Researcher: The binder covers a patch of helices and neighboring loops on a GrpB family protein from Actinomadura.

The target sequence is: MPEIILEPYNPQWKADFLEVGSALRAALEPVLGDRLTGVHHIGSTSVPGIAAKPIIDVQVSVRDLRPWTRADLVAPDEPVERPSREHIGESEALIDAVESTGLRWLGDWCIDYRKWLFNRRGDLSVNCHVRREGCVSQQQALLFRDYLRVNNAARRRYEDVKRKLAARDWEFVDDYADAKGDCVWAILREADRWSQSGWRPSATDA

The starting minibinder sequence is: MEILEGLTDEEILERIKEFLKEGYEVSIAFEVKDEDEEPARLVVVEKDGIRYAFIVPEELVPEVEELIKKSKL

Predicted starting complex, target first:
Amino acid sequence: MPEIILEPYNPQWKADFLEVGSALRAALEPVLGDRLTGVHHIGSTSVPGIAAKPIIDVQVSVRDLRPWTRADLVAPDEPVERPSREHIGESEALIDAVESTGLRWLGDWCIDYRKWLFNRRGDLSVNCHVRREGCVSQQQALLFRDYLRVNNAARRRYEDVKRKLAARDWEFVDDYADAKGDCVWAILREADRWSQSGWRPSATDA
Amino acid sequence: MEILEGLTDEEILERIKEFLKEGYEVSIAFEVKDEDEEPARLVVVEKDGIRYAFIVPEELVPEVEELIKKSKL
């Protein structure tokens, strides 16, 4: 319902990411040790030259993240995409560490092949995505970002789609999802071909 | 996009061959790691906006490449 306002790229977003990312690494290293394999700036605010909502997307990559499968969703009467915290089991220390930085646990979102989602809204708004290193969604986020960083035509197409979607706030929910997904997938196919020339994501950004 | 999991190597190759016969475009996408953290590739099949994917062991990728080549002859 609220209007979506895209702001021009703001170089401060990199510094905002580093603030949040450094805090996350400091909180998580004691808990995870070498299982913490990366803290990356992802999403549109990580791509210079692209307009975006001023929300910093951070990806935390973890080796051997204790997984949910779709078969492991804990209760049929709970929201399928948001299992309760007590169903995470031994991973509470990880969740507590992230929350100690001021982010709030939003659940395990199995829809995207297991991501744990946290957020914060306010003067510095953050989405934090915790994913298993090497899983499809973790690699997709990095590939998409890295491709957009080097390909102006892809940036312009993605920005145009976002502006069109931001202008729509009514009856096209299904069309909105389809149009956005088609654009993202088309860009990912281009990025995949580009990546075959030796793409490797940075080990970490924070 | 649905990832088709739990398949043997032979089943993966058979399913990809079937998709190719049905006119799906098959592409070898980006690197991933399977649940045992072993190297793999995402292989995507797509037709008319319908998408499926396989997590294909790295050592099987050359056979998928060969299937794709044969489909273009």
């Amino acid at each position: 319902m609220p209007e979506i306002i895209l702001e021009p790229y703001n170089p401060q977003w990199k510094a905002d990411f580093l603030e949040v990312g450094s805090a996350l690494r400091a909180a998580l290293e004691p808990v995870l040790g070498d299982r913490l394999t990366g803290v990356h700036h992802i999403g549109s605010t990580s791509v210079p030259g692209i307009a975006a909502k001023p929300i910093i997307d951070v990806q935390v990559s973890v080796r051997d993240l204790r997984p949910w499968t779709r078969a492991d969703l804990v209760a049929p009467d709970e929201p399928v995409e948001r299992p309760s915290r007590e169903h995470i089991g031994e991973s509470e220390a990880l969740i507590d560490a992230v929350e100690s930085t001021g982010l709030r646990w939003l659940g395990d979102w199995c829809i995207d092949y297991r991501k744990w989602l946290f957020n914060r809204r306010g003067d510095l708004s953050v989405n934090c995505h915790v994913r298993r290193e090497g899983c499809v969604s973790q690699q997709q986020a990095l590939l998409f970002r890295d491709y957009l960083r080097v390909n102006n035509a892809a940036r312009r197409r993605y920005e145009d789609v976002k502006r069109k979607l931001a202008a729509r706030d009514w009856e096209f929910v299904d069309d909105y999802a389809d149009a956005k997904g088609d654009c993202v997938w088309a860009i990912l196919r281009e990025a995949d071909r580009w990546s075959q020339s030796g793409w490797r994501p940075s080990a970490t950004d924070a | 996009m649905e990832i088709l999991e739990g398949l043997t190597d032979e089943e993966i190759l058979e399913r990809i061959k079937e998709f190719l016969k049905e006119g799906y475009e098959v592409s070898i996408a980006f690197e991933v790691k399977d649940e045992d953290e072993e190297p793999a590739r995402l292989v995507v099949v797509e037709k008319d906006g319908i998408r499926y994917a396989f997590i294909v062991p790295e050592e099987l990728v050359p056979e998928v490449e060969e299937l794709i080549k044969k489909s273009k002859l």

What does that surface offer?

Modeller: It mixes nonpolar side chains, including the target's Val136, Leu143 and Trp185, with charged ones such as Glu133, Arg189 and Asp192. The binder meets it mostly with its strands. Every structure and binding effect here comes from computation rather than measurement.

Researcher: Each trial mutates the binder and is compared with the parent sequence, the best design so far. What happens with phenylalanine 30 to asparagine? This ring, on the first strand, rests against the target's Gln139, Gln140 and Leu143.

Modeller: Predicted affinity falls sharply, and the variant has no reliable bound structure. Asparagine is small and polar, so it probably cannot cover the surface that the ring does.

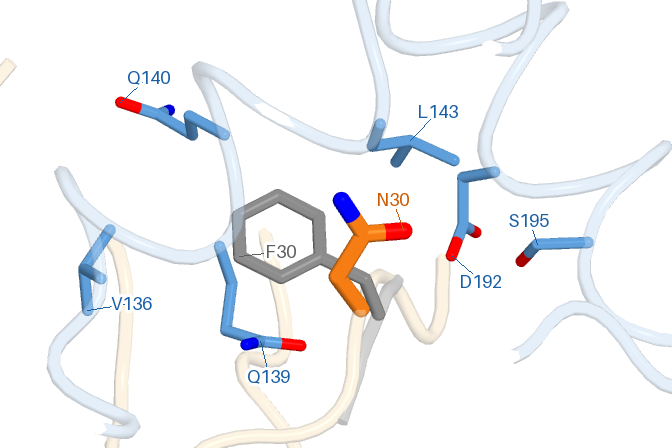
Phenylalanine 30 to asparagine, overlaid on the parent's pose near Gln139, Gln140 and Leu143, with the old side chain gray, the new one orange and target residues blue. Here and below, any dashes link polar atoms that lie close in one sampled model; the text goes by what most predictions agree on, which may be fewer bonds.

Researcher: What about glutamate 46 to aspartate? On the second strand, Glu46 lies against the target's Arg189 and forms a salt bridge with it.

Modeller: The mutation is computed to be highly unfavorable, leaving the binder's placement uncertain. Aspartate keeps the charge but is one carbon shorter, which suggests that reach matters here.

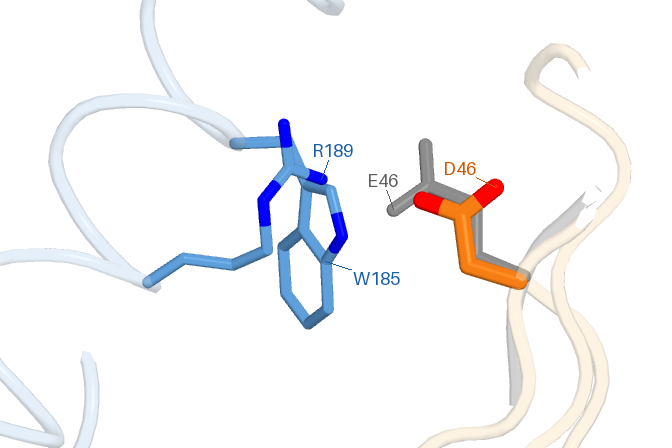
Glutamate 46 to aspartate, overlaid on the parent's pose beside the target's Trp185 and Arg189.

Researcher: And glutamate 2 to lysine, in the opening loop, where Glu2 has no lasting contact with the target?

Modeller: It ranks better and becomes the parent sequence. Lys2 makes no lasting contact either, so the contacts do not explain the gain. A longer-range charge effect is possible, but that is a guess.

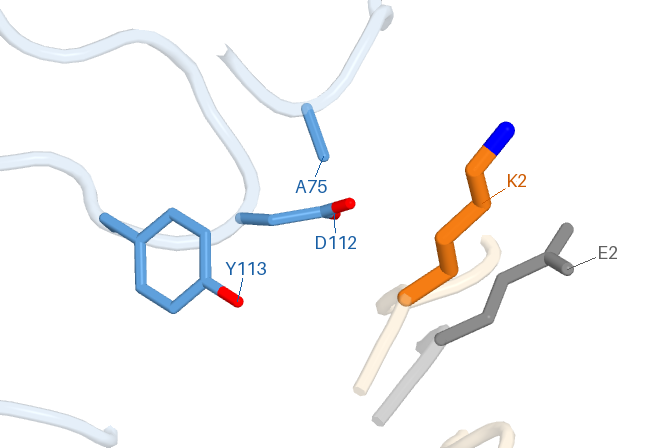
Glutamate 2 to lysine, with the target's Ala75, Asp112 and Tyr113.

Researcher: How does alanine 29 to methionine fare? Ala29, on the first strand, only grazes the target's Asp192.

Modeller: It is predicted to boost binding greatly, and it joins Lys2 in the parent sequence. Met29 lies against the target's Trp185, Arg189 and Asp192, while the binder's Phe30 loses a contact with Val136. The long, flexible, nonpolar side chain probably fills space that alanine leaves open, covering the tryptophan ring and the carbon stem of the arginine.

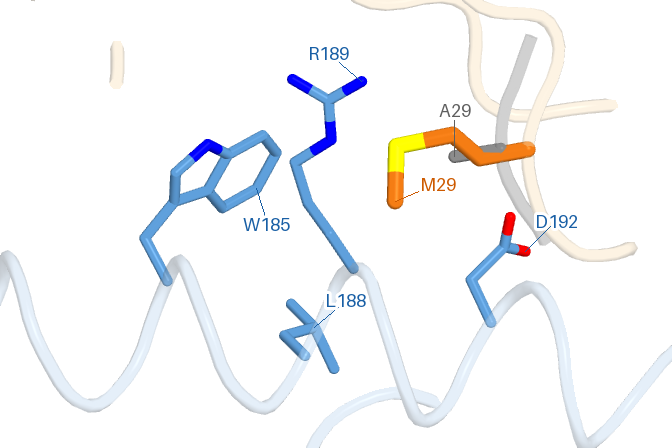
Alanine 29 to methionine, with the target's Trp185, Leu188, Arg189 and Asp192.

Researcher: On the same strand, Ser27 just brushes the target's Arg189. What does serine 27 to isoleucine do?

Modeller: That is expected to hurt. Ile27 settles against Arg189, and the binder's Ile28 picks up Trp185, Leu188 and Arg189. However, Met29 loses Trp185 and Arg189, and the binder's Ile3 loses Val136. The interface seems to shift, trading useful contacts for poorer ones.

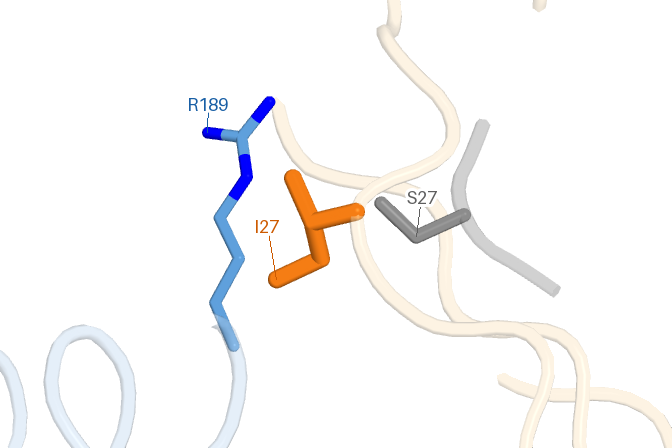
Serine 27 to isoleucine near the target's Arg189, with the parent overlaid on the new pose.

Researcher: Leu42, on the binder's second strand, sits against the target's Val136. What comes of leucine 42 to phenylalanine?

Modeller: The variant ranks far worse, with no dependable docking arrangement. Both side chains are hydrophobic, so shape is the likely issue: a rigid ring may not fit where leucine does.

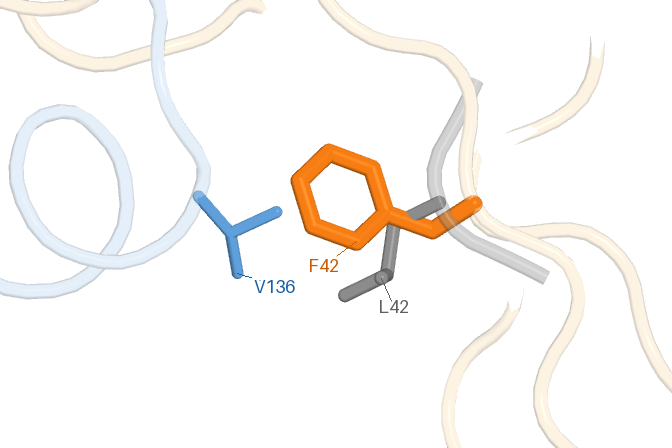
Leucine 42 to phenylalanine, overlaid on the parent's pose at the target's Val136.

Researcher: What about glutamate 5 to threonine? This loop residue makes no consistent contact with the target.

Modeller: Predicted affinity falls steeply. Thr5 makes no consistent contact either, so the interface offers no explanation for the loss.

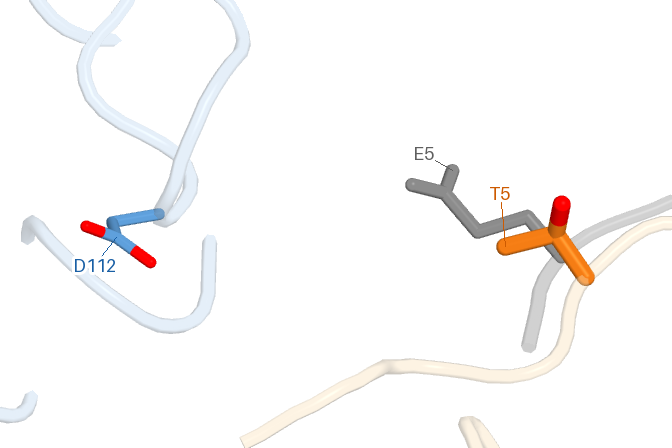
Glutamate 5 to threonine, with the target's Asp112.

Researcher: The binder's Lys33, on the first strand, forms a salt bridge with the target's Glu133 and lies against Gly134. Its backbone hydrogen-bonds to Arg132 and to the backbone of Gly134. How does lysine 33 to arginine compare?

Modeller: It ranks about level, so Lys33 stays. Arg33 keeps the backbone bonds and the packing but lacks the salt bridge, and the binder's Glu5 comes near the like-charged Asp112 of the target. That particular salt bridge appears dispensable, at least while the side chain stays long and positive.

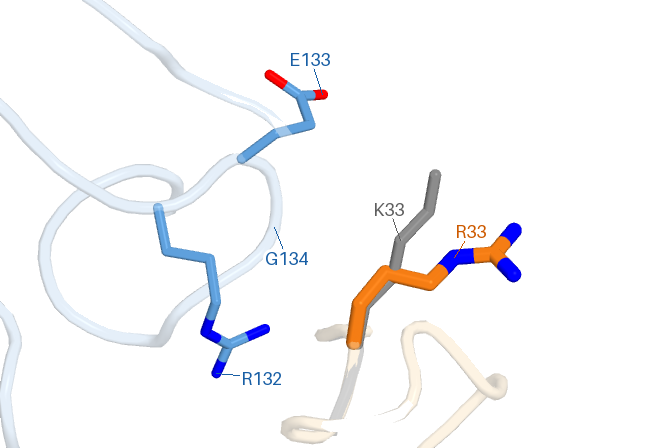
Lysine 33 to arginine, with the target's Arg132, Glu133 and Gly134.

Researcher: And glutamate 35 to arginine? In the parent sequence, this loop residue makes only glancing contact with the target's Arg132.

Modeller: Predicted affinity is essentially unchanged, and the mutation is not kept. Arg35 also just skims Arg132, probably too loosely for the charge reversal to matter.

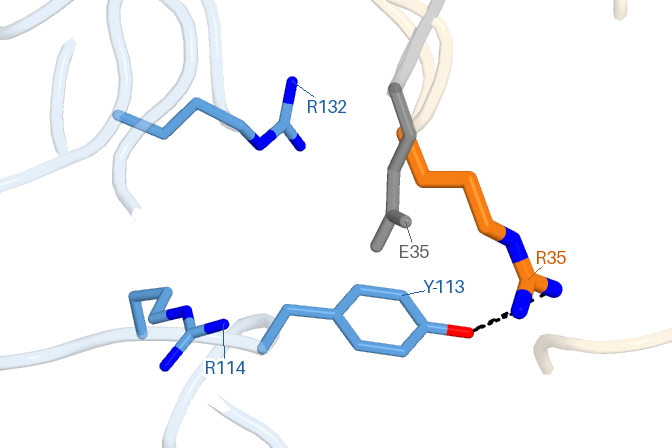
Glutamate 35 to arginine, with the target's Tyr113, Arg114 and Arg132.

Researcher: What happens with lysine 33 to glutamate, given the lysine's salt bridge to Glu133 and its backbone bonds to Arg132 and Gly134?

Modeller: This is predicted to diminish binding severely, and no trustworthy complex emerges. A negative side chain would face the target's negative Glu133, and repulsion could disrupt the backbone pairing. That would fit with arginine being tolerated.

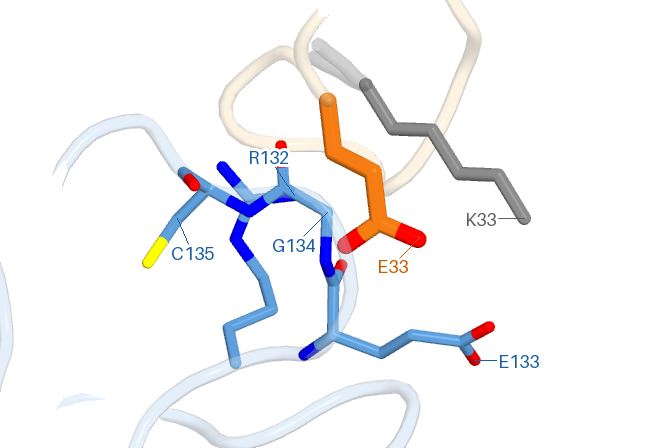
Lysine 33 to glutamate, overlaid on the parent's pose beside the target's Arg132, Glu133, Gly134 and Cys135.

Researcher: In the parent sequence, Arg51 on the third strand makes a salt bridge with the target's Asp182 and leans on Trp185. What about arginine 51 to alanine?

Modeller: The mutation is computed to be unfavorable. Ala51 has no persistent contact with the target. Arginine likely contributes both charge and a broad surface against the tryptophan, though this trial cannot separate the two.

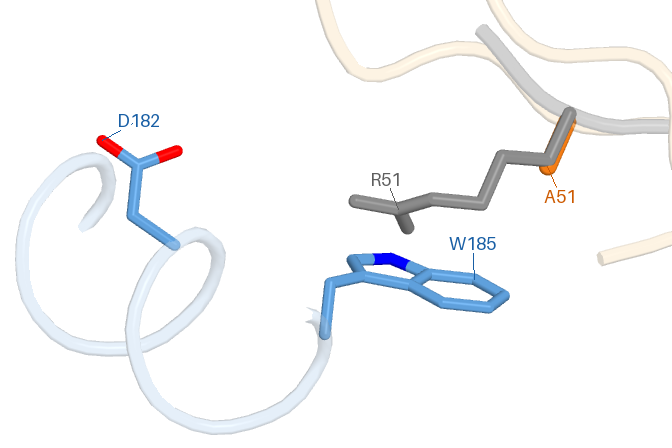
Arginine 51 to alanine, with the target's Asp182 and Trp185.

Researcher: The binder's Phe30 now touches Gln139, Gln140, Leu143 and Asp192, and its backbone hydrogen-bonds to Asp192. How does phenylalanine 30 to glutamine do?

Modeller: It ranks worse. Gln30 retains the backbone bond but none of the packing. As with asparagine, an amide seems a poor substitute for a ring here.

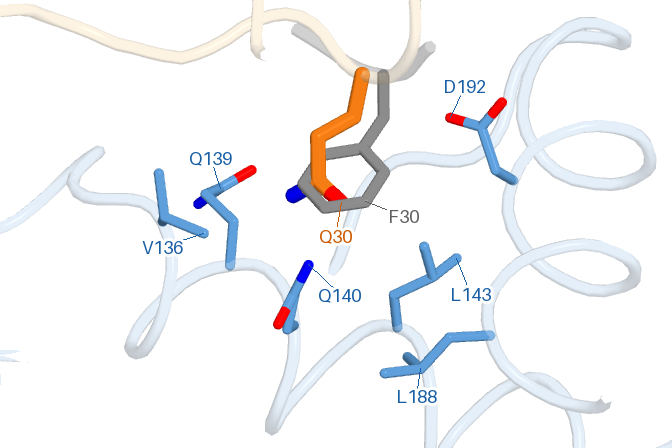
Phenylalanine 30 to glutamine, with the target's Gln139, Gln140, Leu143 and Asp192.

Researcher: What does leucine 42 to isoleucine do at the contact with the target's Val136?

Modeller: It is expected to hurt badly, and the binder finds no convincing position. Isoleucine is the same size as leucine but branches closer to the backbone. Exact shape therefore seems to matter, whether against Val136 or within the binder's own fold.

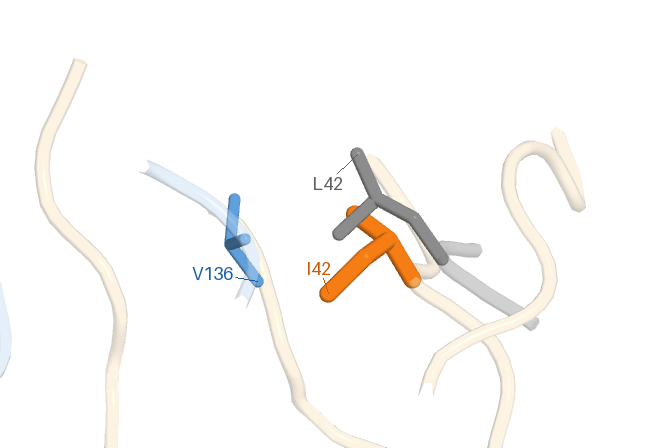
Leucine 42 to isoleucine, overlaid on the parent's pose at the target's Val136.

Researcher: And phenylalanine 30 to histidine, where the ring meets Gln139, Gln140, Leu143 and Asp192?

Modeller: The result is computed to be roughly neutral, so Phe30 remains. His30 rests on Gln140 and Leu143, keeps the backbone bond to Asp192 and adds a hydrogen bond to Gln140. A flat ring apparently preserves enough packing, and the new bond may make up for its smaller size.

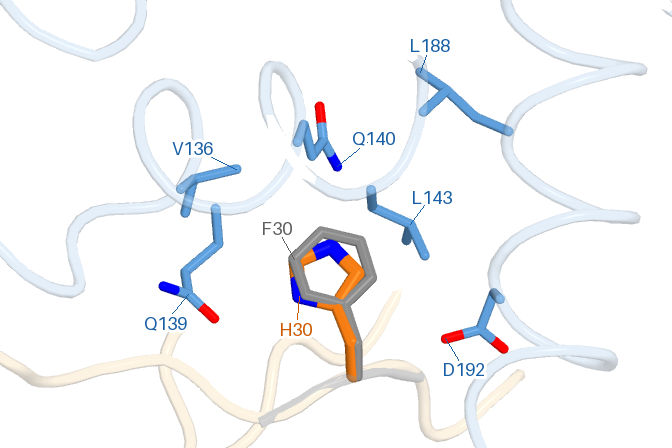
Phenylalanine 30 to histidine, with the target's Gln139, Gln140, Leu143 and Asp192.

Researcher: Next to it, the binder's Glu31 hardly reaches the target's Gln139. What about glutamate 31 to glutamine?

Modeller: Predicted affinity holds about steady, and the parent sequence stays. Gln31 has the same marginal contact, suggesting that the charge here contributes little.

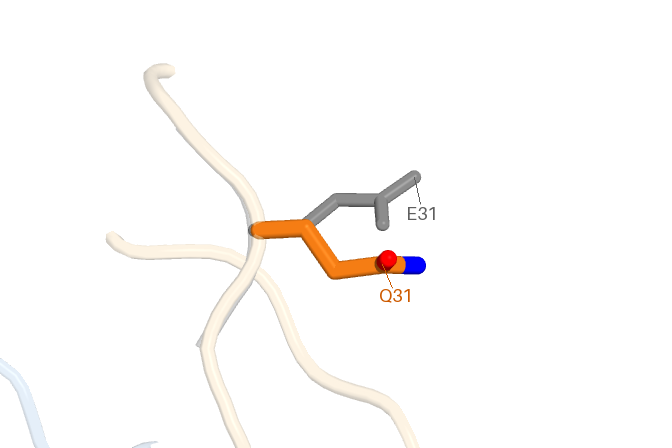
Glutamate 31 to glutamine, with no target residue close enough to be drawn.

Researcher: How does methionine 29 to lysine fare, with Met29 lying across the target's Trp185, Arg189 and Asp192?

Modeller: It is predicted to diminish binding greatly. Lys29 touches only Asp192. The binder's Glu46 also loses its hydrogen bond to Trp185, and its Arg51 ends up near the like-charged Arg189. Length alone seems insufficient, since a positive tip probably suits neither the tryptophan patch nor the neighboring arginine.

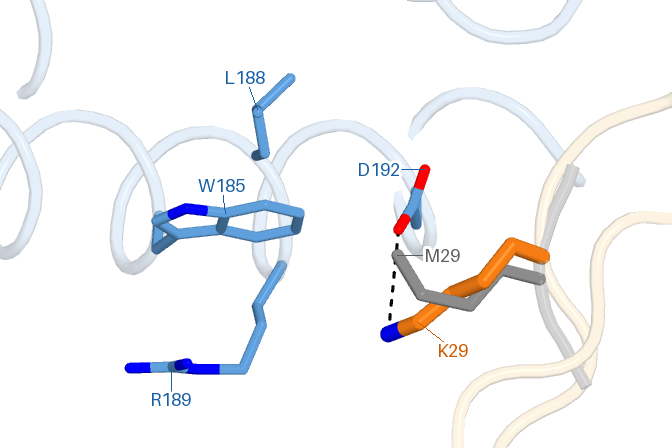
Methionine 29 to lysine, with the target's Trp185, Leu188, Arg189 and Asp192.

Researcher: What comes of leucine 42 to tyrosine, again where leucine meets the target's Val136?

Modeller: The mutation is computed to be strongly unfavorable, with no well-defined binding mode. Tyrosine adds a hydroxyl to a bulky ring. Together with phenylalanine and isoleucine, it points to a snug space that suits leucine's shape.

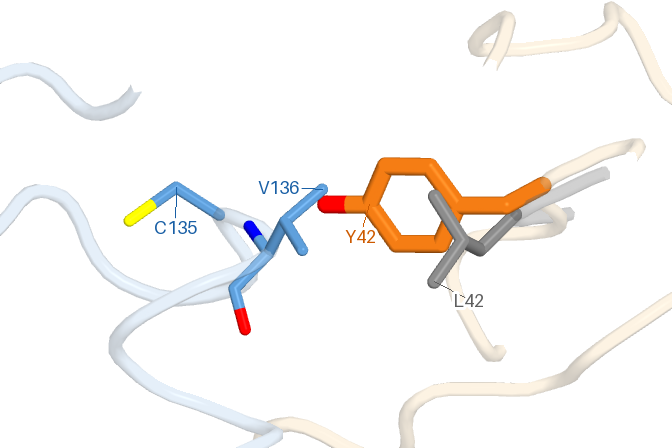
Leucine 42 to tyrosine, overlaid on the parent's pose beside the target's Cys135 and Val136.

Researcher: And glutamate 46 to glycine? In the parent sequence, Glu46 hydrogen-bonds to the target's Trp185 and pairs with Arg189.

Modeller: Predicted affinity falls a long way, and the complex cannot be modelled with confidence. Glycine removes the side chain behind both interactions and may loosen the strand. Given the aspartate result, this position probably needs both the charge and the length.

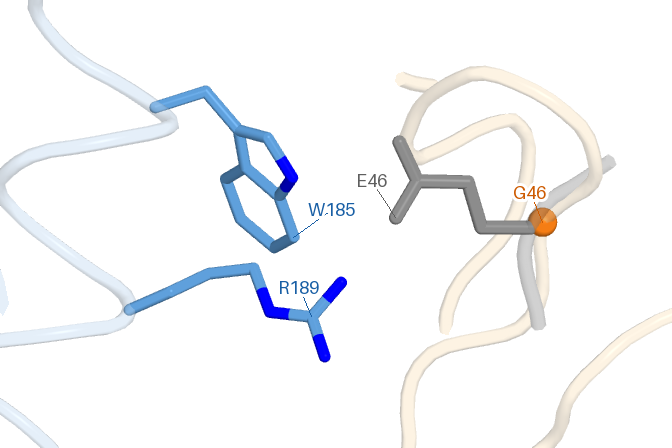
Glutamate 46 to glycine, overlaid on the parent's pose beside the target's Trp185 and Arg189.

Researcher: Which design comes out best overall?

Modeller: The one carrying glutamate 2 to lysine and alanine 29 to methionine. It ranks far better than the starting design, and its interface is predicted with confidence.

Its sequence is: MKILEGLTDEEILERIKEFLKEGYEVSIMFEVKDEDEEPARLVVVEKDGIRYAFIVPEELVPEVEELIKKSKL

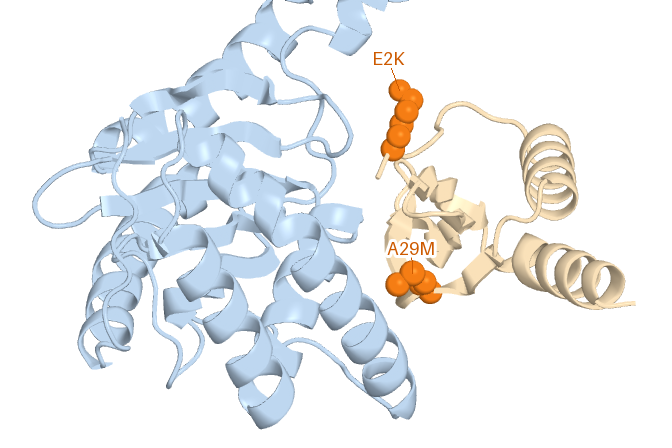
The final complex, with the target pale blue, the binder pale orange and the side chains that differ from the start as orange spheres.

Researcher: What does this target want from a binder?

Modeller: Around the target's Trp185 and Arg189, the predictions favor a long nonpolar side chain at binder position 29, a full-length glutamate at 46, and an arginine at 51 that also reaches Asp182. They favor a flat ring at 30, phenylalanine or histidine, against Gln140 and Leu143, and leucine at 42 against Val136. At 33 they favor lysine or arginine, with the backbone bonded to the target's Arg132 and Gly134. Lysine at 2 and glutamate at 5 are also preferred, for reasons the contacts do not reveal, while 31 and 35 tolerate the substitutions tried.

They argue against lysine at 29, amides at 30, a negative charge at 33, rings or isoleucine at 42, and shorter side chains at 46 or 51. They also disfavor isoleucine at 27, where new packing comes at the expense of Met29's contacts with Trp185 and Arg189.